# Refining a minibinder against a bacterial C2H2-type domain-containing protein

The starting design was a helical minibinder of 68 residues: SERERRKLAAVRAVLEALRNGRLTKSEYAAALAELDPAERKALRAFIERQREEGGPIDVEATVDEILR

Its target was a bacterial C2H2-type domain-containing protein, or possibly one domain of it: MNDVVTVVVDTREQMPYSFPPERFHVVRHALPAGDYSLAGLEREVAVERKTADDFVHTVIRDRDRFRKELLKLAEYDRACVVVEAGLDDLLSGAYRSGAHPSSVVGAALSIIVDYGIPVYFCCDRQCARRFVEEYLLRYHRRSEALCQQQPSTPKSGERSSEYSSHPPTSQPDGS

Computed backbone of the complex, before any changes:
């Protein structure tokens, strides 16, 4: 019950993923950028979802509009593009457009290198859905840790129990 | 300006809540809605450091740092 994450699906997403209801509560409203985000974090985390055909069309024929989207996403704490196809699909030209695979891959690399936004080639729609679910859950947990403070110094109610206490975390806290 | 006043109030509320160990998701979300991207990044970075290190929070100095 308290583990249910509220996912925001953009109103323009025509065929949204079916998120498992035991883990997700889905609401729909307009997002500033991207197709999926989290409630209260709509300008902090976003996922842009693309089929192979949508991706190719966007990066080849709709570049100026997509550039505006990428500039917004680049200002987010975390954003990514999820493509419902493998990189091998793009390299082999397995899409409807006649665009050369090198142009398509070059565009993907521009998103990654020039805008700093990861592009994930998630094999197919089912793999992409699973990726999006886990991506949003991980960001949610990170955000929860920021809000549910565990101060390094004990609060007054905790002092009586703490002398045996915090082991120093010398190894695991590198990231 | 009115926008600047809302920013100040929102950041102050988050920092006061953080100092008291009671920052809620609702308070955090309300601040994020008022802030521009650089200010959101600065606020996030401060909260993360505070979580890791603890210590006293100088609310007014931190507001100035986040909103500079």
């Amino acid at each position: 019950m308290n583990d249910v994450v509220t996912v925001v699906v953009d109103t323009r997403e025509q065929m949204p993923y079916s998120f498992p209801p035991e883990r997700f509560h889905v609401v729909r409203h307009a997002l500033p950028a991207g197709d999926y985000s989290l409630a209260g974090l709509e300008r902090e985390v976003a996922v842009e979802r693309k089929t192979a055909d949508d991706f190719v069309h966007t990066v080849i024929r709709d570049r100026d509009r997509f550039r505006k989207e990428l500039l917004k996403l680049a200002e987010y704490d975390r954003a990514c593009v999820v493509v419902e196809a493998g990189l091998d699909d793009l390299l082999s030209g397995a899409y409807r457009s006649g665009a050369h695979p090198s142009s398509v891959v070059g565009a993907a690399l521009s998103i990654i290198v020039d805008y700093g936004i990861p592009v994930y080639f998630c094999c197919d729609r089912q793999c992409a859905r699973r990726f999006v679910e886990e991506y949003l859950l991980r960001y949610h947990r990170r955000s929860e840790a920021l809000c549910q403070q565990q101060p390094s110094t004990p609060k007054s109610g905790e002092r009586s129990s703490e002398y045996s206490s915090h082991p120093p975390t010398s190894q695991p806290d590198g990231s | 300006s009115e926008r600047e006043r809302r920013k100040l109030a929102a950041v102050r509320a988050v920092l006061e809540a953080l100092r008291n160990g009671r920052l809620t998701k609702s308070e955090y979300a309300a601040a994020l809605a008022e802030l521009d991207p650089a200010e959101r990044k600065a606020l996030r970075a401060f909260i993360e450091r505070q979580r890791e290190e603890g210590g006293p929070i100088d609310v007014e100095a931190t507001v100035d740092e986040i909103l500079r």

The binder sat with its second and third helices against the target. Its Ala29, Leu32 and Arg40 lay along the target loop from Gly40 to Glu44, while Pro37 and Arg44 reached target Glu75 and Asp77. Binder Leu23, Lys25, Ile47 and Arg51 met the target helix from Glu144 to Cys147, and binder Tyr28 spanned loop and helix. All structures and effects described here were computed, and none was confirmed by experiment.

Each variant was built on the best design so far, called the parent sequence, and compared with it. Mutations were always in the binder.

## The second helix and its neighbours

The first variant had arginine in place of Lys25 and phenylalanine in place of Leu32. The lysine had touched target Cys147 and formed a salt bridge with Glu144, and the leucine had rested on target Glu44. Predicted affinity fell sharply, and the binder could not be placed reliably. Since the charge was preserved, added bulk at either position was a plausible cause.

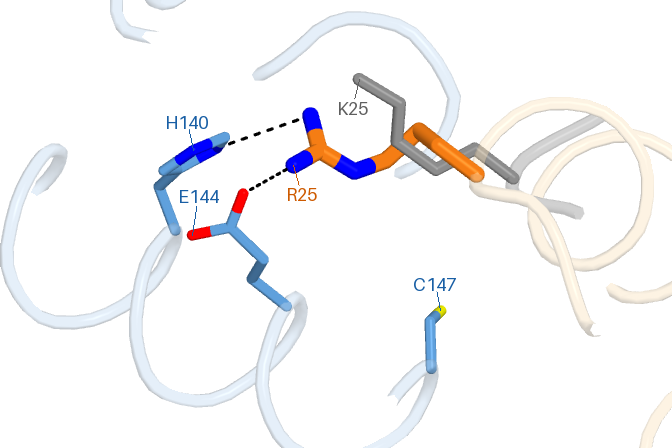
Arginine (orange) in place of Lys25 (gray), with target His140, Glu144 and Cys147 in blue. Each close-up shows one of several predicted models, with close polar atoms joined by dashes; the discussion ignores those that don't recur across predictions.

Next came phenylalanine in place of Leu23, a loop residue lying against target Cys147, and threonine in place of Lys25, the partner of target Glu144. The result was a large fall in predicted affinity, with no dependable pose. Threonine cannot form a salt bridge and suits helices poorly, though the new ring may also have been at fault.

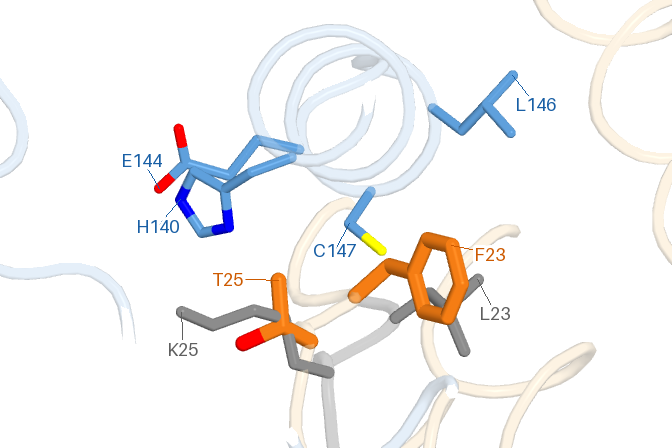
Threonine in place of Lys25 and phenylalanine in place of Leu23, with target Glu144 and Cys147.

Glutamate in place of Ser26, which had no lasting target contact, was paired with alanine in place of Pro37, which touched target Glu75. Predicted affinity rose, and both mutations entered the parent sequence. Glu26 found no stable partner and Ala37 kept the old contact. Elsewhere, Lys25 gained a salt bridge to target Asp3, and the backbones of Leu32 and Ala33 hydrogen-bonded to target Arg43. The benefit therefore seemed indirect and could have come from either mutation.

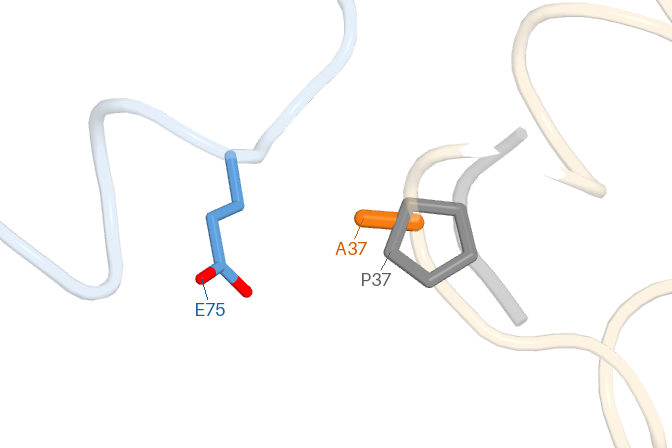
Alanine in place of Pro37, beside target Glu75.

The following variant carried phenylalanine in place of Tyr28 and tryptophan in place of Arg40. The tyrosine had covered target Leu146 and Cys147, while the arginine had paired with target Glu44 and hydrogen-bonded to the backbone of target Arg43. Predicted affinity fell steeply. No trustworthy pose emerged, but the loss of the hydroxyl or the salt bridge may have mattered.

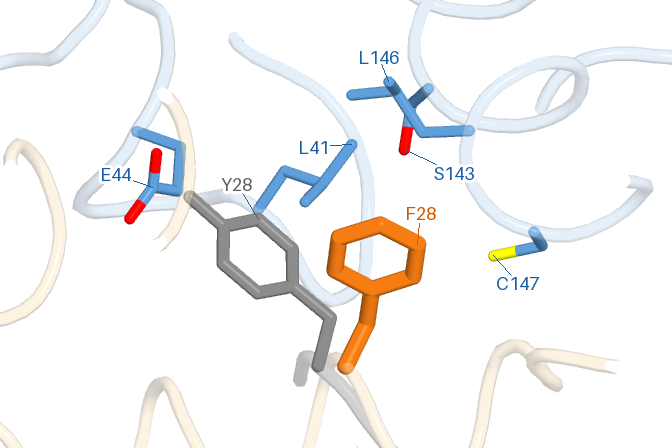
Phenylalanine in place of Tyr28, with target Leu41, Glu44, Leu146 and Cys147.

Alanine in place of Leu23 and phenylalanine in place of Leu32 altered the residues resting on target Cys147 and Glu44, respectively. Again predicted affinity fell a long way, leaving the binder's position uncertain. Alanine may have been too short to reach its partner, or phenylalanine too large for its space.

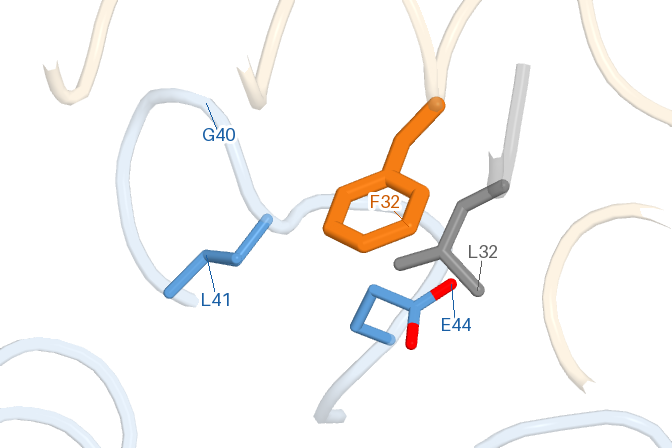
Phenylalanine in place of Leu32, with target Gly40, Leu41 and Glu44.

Another variant combined tyrosine in place of Lys25, proline in place of Ala37 and leucine in place of Ile47. On the target, the lysine had bridged Asp3 and Glu144, the alanine had touched Glu75 and the isoleucine Leu146. Predicted affinity barely moved, so the parent sequence stayed. In a shifted pose, Tyr25 met target Leu41, His140 and Ser143 and hydrogen-bonded to the Ala39 backbone, while Pro37 and Leu47 kept the old partners. These gains may have offset the lost salt bridges and lost hydrogen bonds to target Arg43.

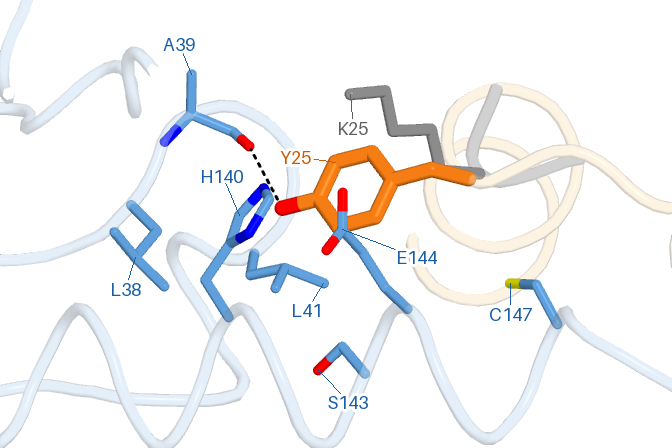
Tyrosine in place of Lys25, with target Ala39, Leu41, His140 and Ser143.

## The charged face of the third helix

Lysine in place of Arg44 and aspartate in place of Glu48 preserved both charges. The arginine had formed salt bridges with target Glu44 and Asp77, and the glutamate with target Arg142. Predicted affinity fell heavily, and no reliable pose was found. Charge alone was apparently insufficient: aspartate is shorter than glutamate, and lysine lacks arginine's broad hydrogen-bonding head.

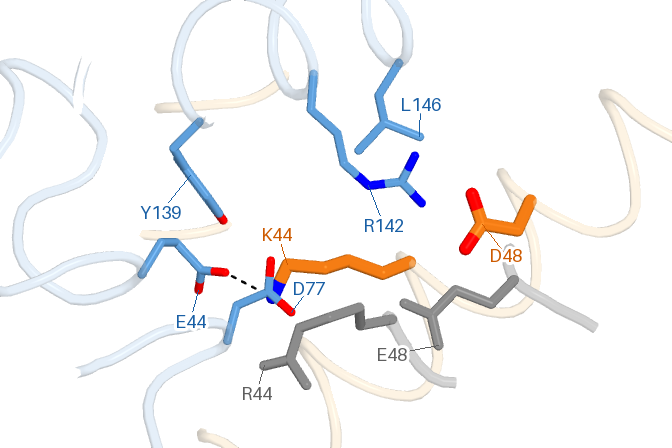
Lysine in place of Arg44 and aspartate in place of Glu48, with target Glu44, Asp77 and Arg142.

Tyrosine in place of Arg40 was then tried with lysine in place of Arg51. Arg40 had engaged target Arg43 and Glu44, while Arg51 had hydrogen-bonded to the backbone of target Ala145 and lain along Leu146 and Gln148. A steep fall in predicted affinity followed. The pose was too uncertain to interpret, although either arginine's polar contacts could have been important.

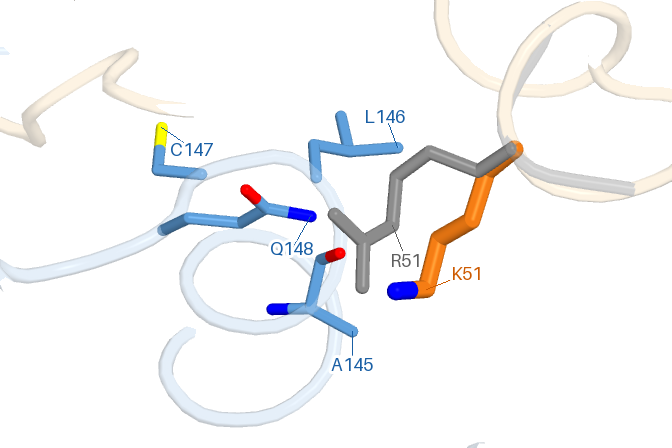
Lysine in place of Arg51, laid onto the earlier design's pose, with target Ala145, Leu146 and Gln148.

The next variant put lysine in place of Leu23, the neighbour of target Cys147, and lysine in place of Arg44, the bridge between target Glu44 and Asp77. Predicted affinity fell far below that of the parent sequence. Lys23 lay against target Gln148 instead, and Lys44 still touched Asp77 but formed a salt bridge only with Glu44. This suggested that arginine was better at holding both acids, though its role was not isolated.

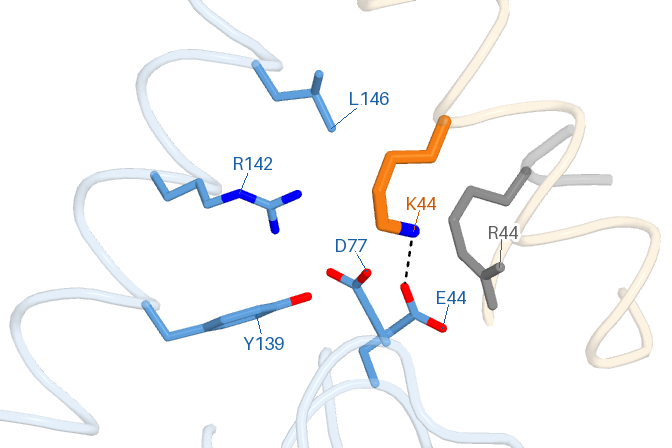
Lysine in place of Arg44, with target Glu44, Asp77 and Leu146.

## Where the second helix meets the target's helix and loop

Threonine in place of Lys25 and methionine in place of Ala37 changed the residues that paired with target Asp3 and Glu144 and touched target Glu75. Predicted affinity fell sharply. Thr25 lay against target Glu144 and Cys147 without salt bridges, and Met37 stayed on Glu75. The binder shifted and lost hydrogen bonds to target Arg43, probably with too little new packing to compensate.

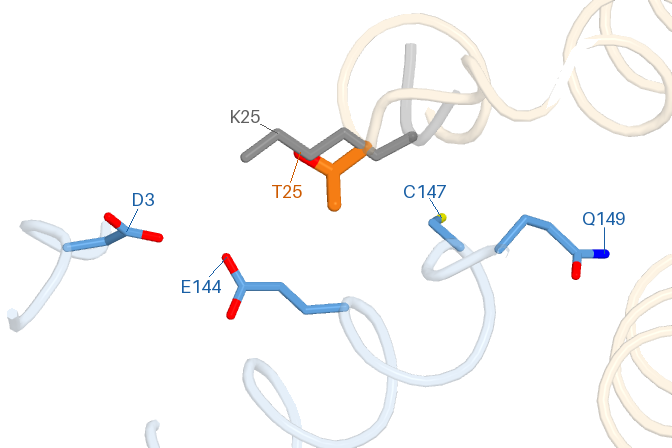
Threonine in place of Lys25, with target Asp3, Glu144 and Cys147.

Leucine in place of Lys25 replaced the same salt-bridging residue, together with leucine in place of Ile47, which rested on target Leu146. This time predicted affinity rose, and both mutations were carried forward. The pose shifted, with Leu25 settling against target His140 and Ser143 and Leu47 remaining on Leu146. The lysine's salt bridges were thus dispensable, perhaps because leucine offers more nonpolar surface than threonine and favors a helix. Leu47 may also have contributed.

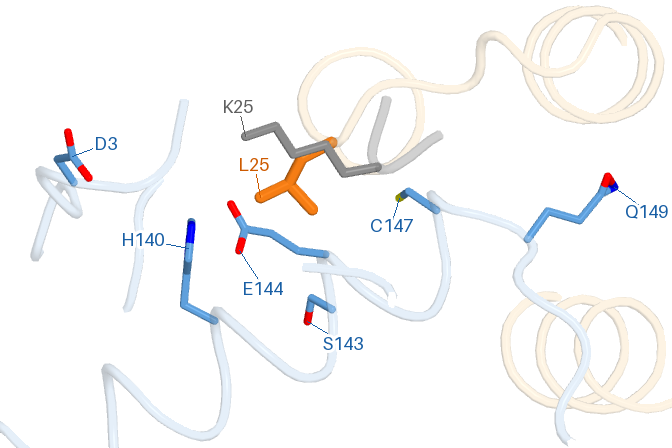
Leucine in place of Lys25, with target His140, Ser143 and Glu144.

Lysine in place of Ala29, which sat against target Gly40, came with glutamate in place of Asp36, a loop residue without a regular target partner. Predicted affinity fell greatly, and the binder had no well-defined placement. Contacts offered no explanation, though aspartate just before a helix often stabilizes its first turn, a job glutamate does less well.

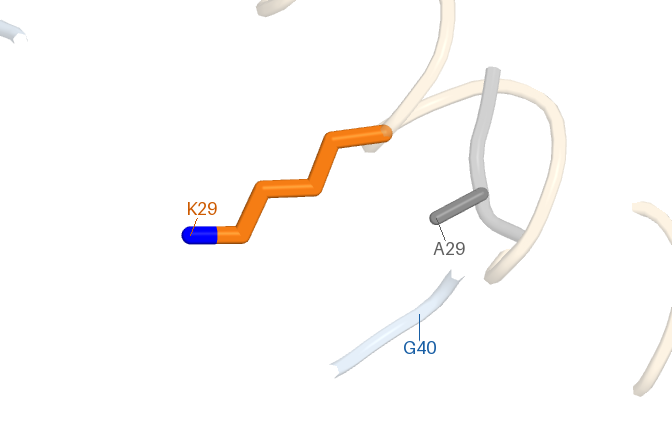
Lysine in place of Ala29, laid onto the earlier design's pose, with target Gly40.

## The target's tail and the adjoining interface

Valine in place of Leu18 was combined with tyrosine in place of Leu25. The first leucine had touched target Gln149, and the second target His140 and Ser143. Predicted affinity held roughly level, and neither mutation was kept. Val18 stayed on Gln149, while Tyr25 met target Leu41 and His140 and bonded to the Ala39 backbone. As the pose shifted, the backbones of binder Arg19 and Leu47 gained hydrogen bonds to target Ser152 and Gln149. Tyrosine appeared to be a workable alternative at position 25.

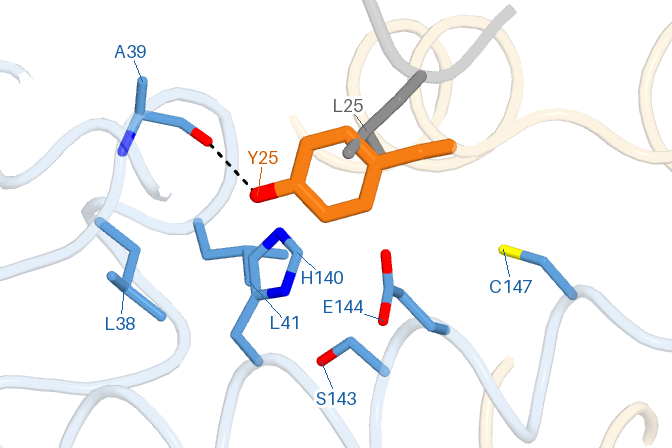
Tyrosine in place of Leu25, with target Ala39, Leu41 and His140.

Valine in place of Leu18 returned alongside aspartate in place of Asn20 and lysine in place of Ala29. Leu18 had touched target Gln149 and Ala29 target Gly40, whereas Asn20 had no consistent contact. Predicted affinity rose, and all three mutations were kept. In a shifted pose, Lys29 lay along target Gly40 and Leu41 and hydrogen-bonded to the Ala39 backbone. Val18 kept its partner, Asp20 grazed target Pro151, and binder Tyr28 regained target Leu146.

The bonds to target Ser152 and Gln149 reappeared, but they had brought no net gain in the preceding variant. Lys29 was therefore a plausible contributor, and the earlier fall with this lysine may have reflected Glu36 or the different surrounding sequence.

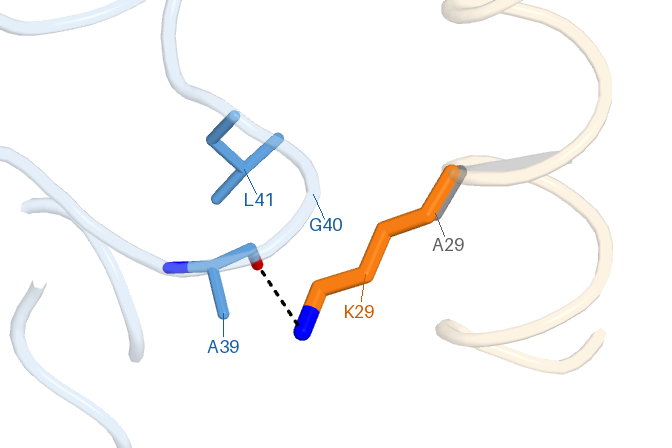
Lysine in place of Ala29, with the old binder laid onto the new pose beside target Ala39, Gly40 and Leu41.

Glutamate in place of Arg3, which had no stable target contact, accompanied leucine in place of Arg51. That arginine had bonded to target Ala145 and Gln149, touched Leu146 and Pro172, and formed a salt bridge with Asp173. Predicted affinity was essentially unchanged, and the parent sequence stood. Leu51 and binder Gln50 both leaned on target Gln149, so new packing may have made up for the lost polar contacts.

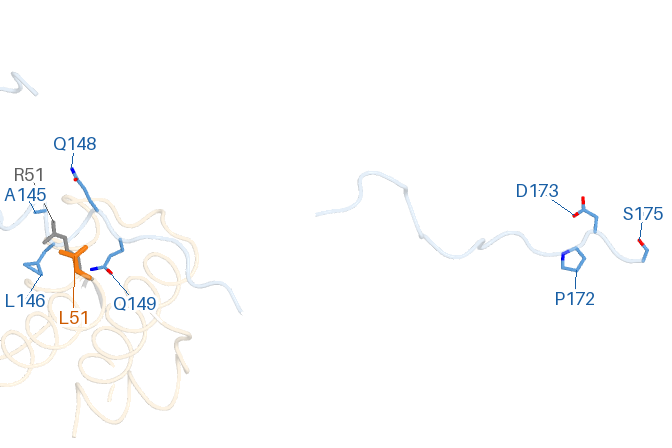
Leucine in place of Arg51, with target Ala145, Gln149 and Asp173.

A further variant had histidine in place of Arg19, tyrosine in place of Asp20 and tyrosine in place of Arg40. On the target, these residues had respectively shared a backbone hydrogen bond with Ser152, brushed Pro151 and paired with Glu44. Predicted affinity fell by a wide margin. Neither His19 nor Tyr20 held a contact. Tyr40 still lay on target Arg43 and Glu44 and bonded to the Arg43 backbone, but the salt bridge was gone. That loss, the looser hold on the target's tail, or both could have explained the fall.

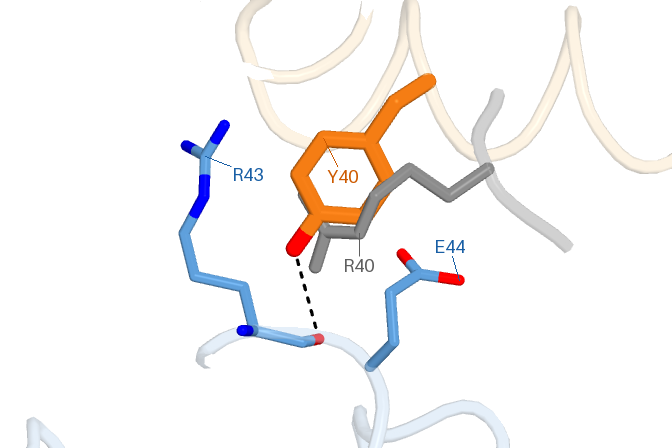
Tyrosine in place of Arg40, with target Arg43 and Glu44.

## The interface as a whole

The best design overall was the variant that introduced Val18, Asp20 and Lys29: SERERRKLAAVRAVLEAVRDGRLTLEEYKAALAELDAAERKALRAFLERQREEGGPIDVEATVDEILR

It also inherited Leu25, Glu26, Ala37 and Leu47. Its predicted affinity had risen far above that of the starting design, and its interface was modelled with confidence.

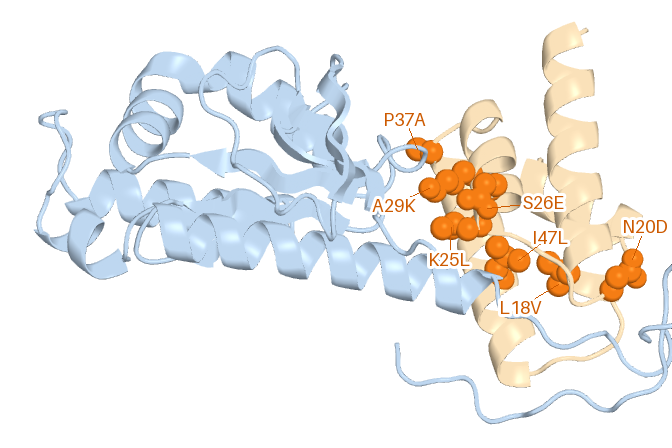
The final complex, with the target pale blue, the binder pale orange and side chains that differ from the start as orange spheres.

Because mutations always came in groups, the preferences at single positions remained inferences. The predictions favored arginine at binder position 40, facing target Glu44, and at position 44, bridging target Glu44 and Asp77. Against the target helix, they favored packing by binder Leu23, Tyr28 and Leu47, with leucine or possibly tyrosine at position 25. Along the target loop, they favored binder Leu32, backbone hydrogen bonds to target Arg43, and Lys29 in the company of Val18 and Asp20. A small alanine sufficed at position 37, and position 51 accepted arginine or leucine.

The binder changes to avoid, on these predictions, were aromatic residues at position 40, lysine at 44, phenylalanine at 32, threonine at 25 and replacement of Leu23. Each appeared in more than one variant, always with a large fall in predicted affinity.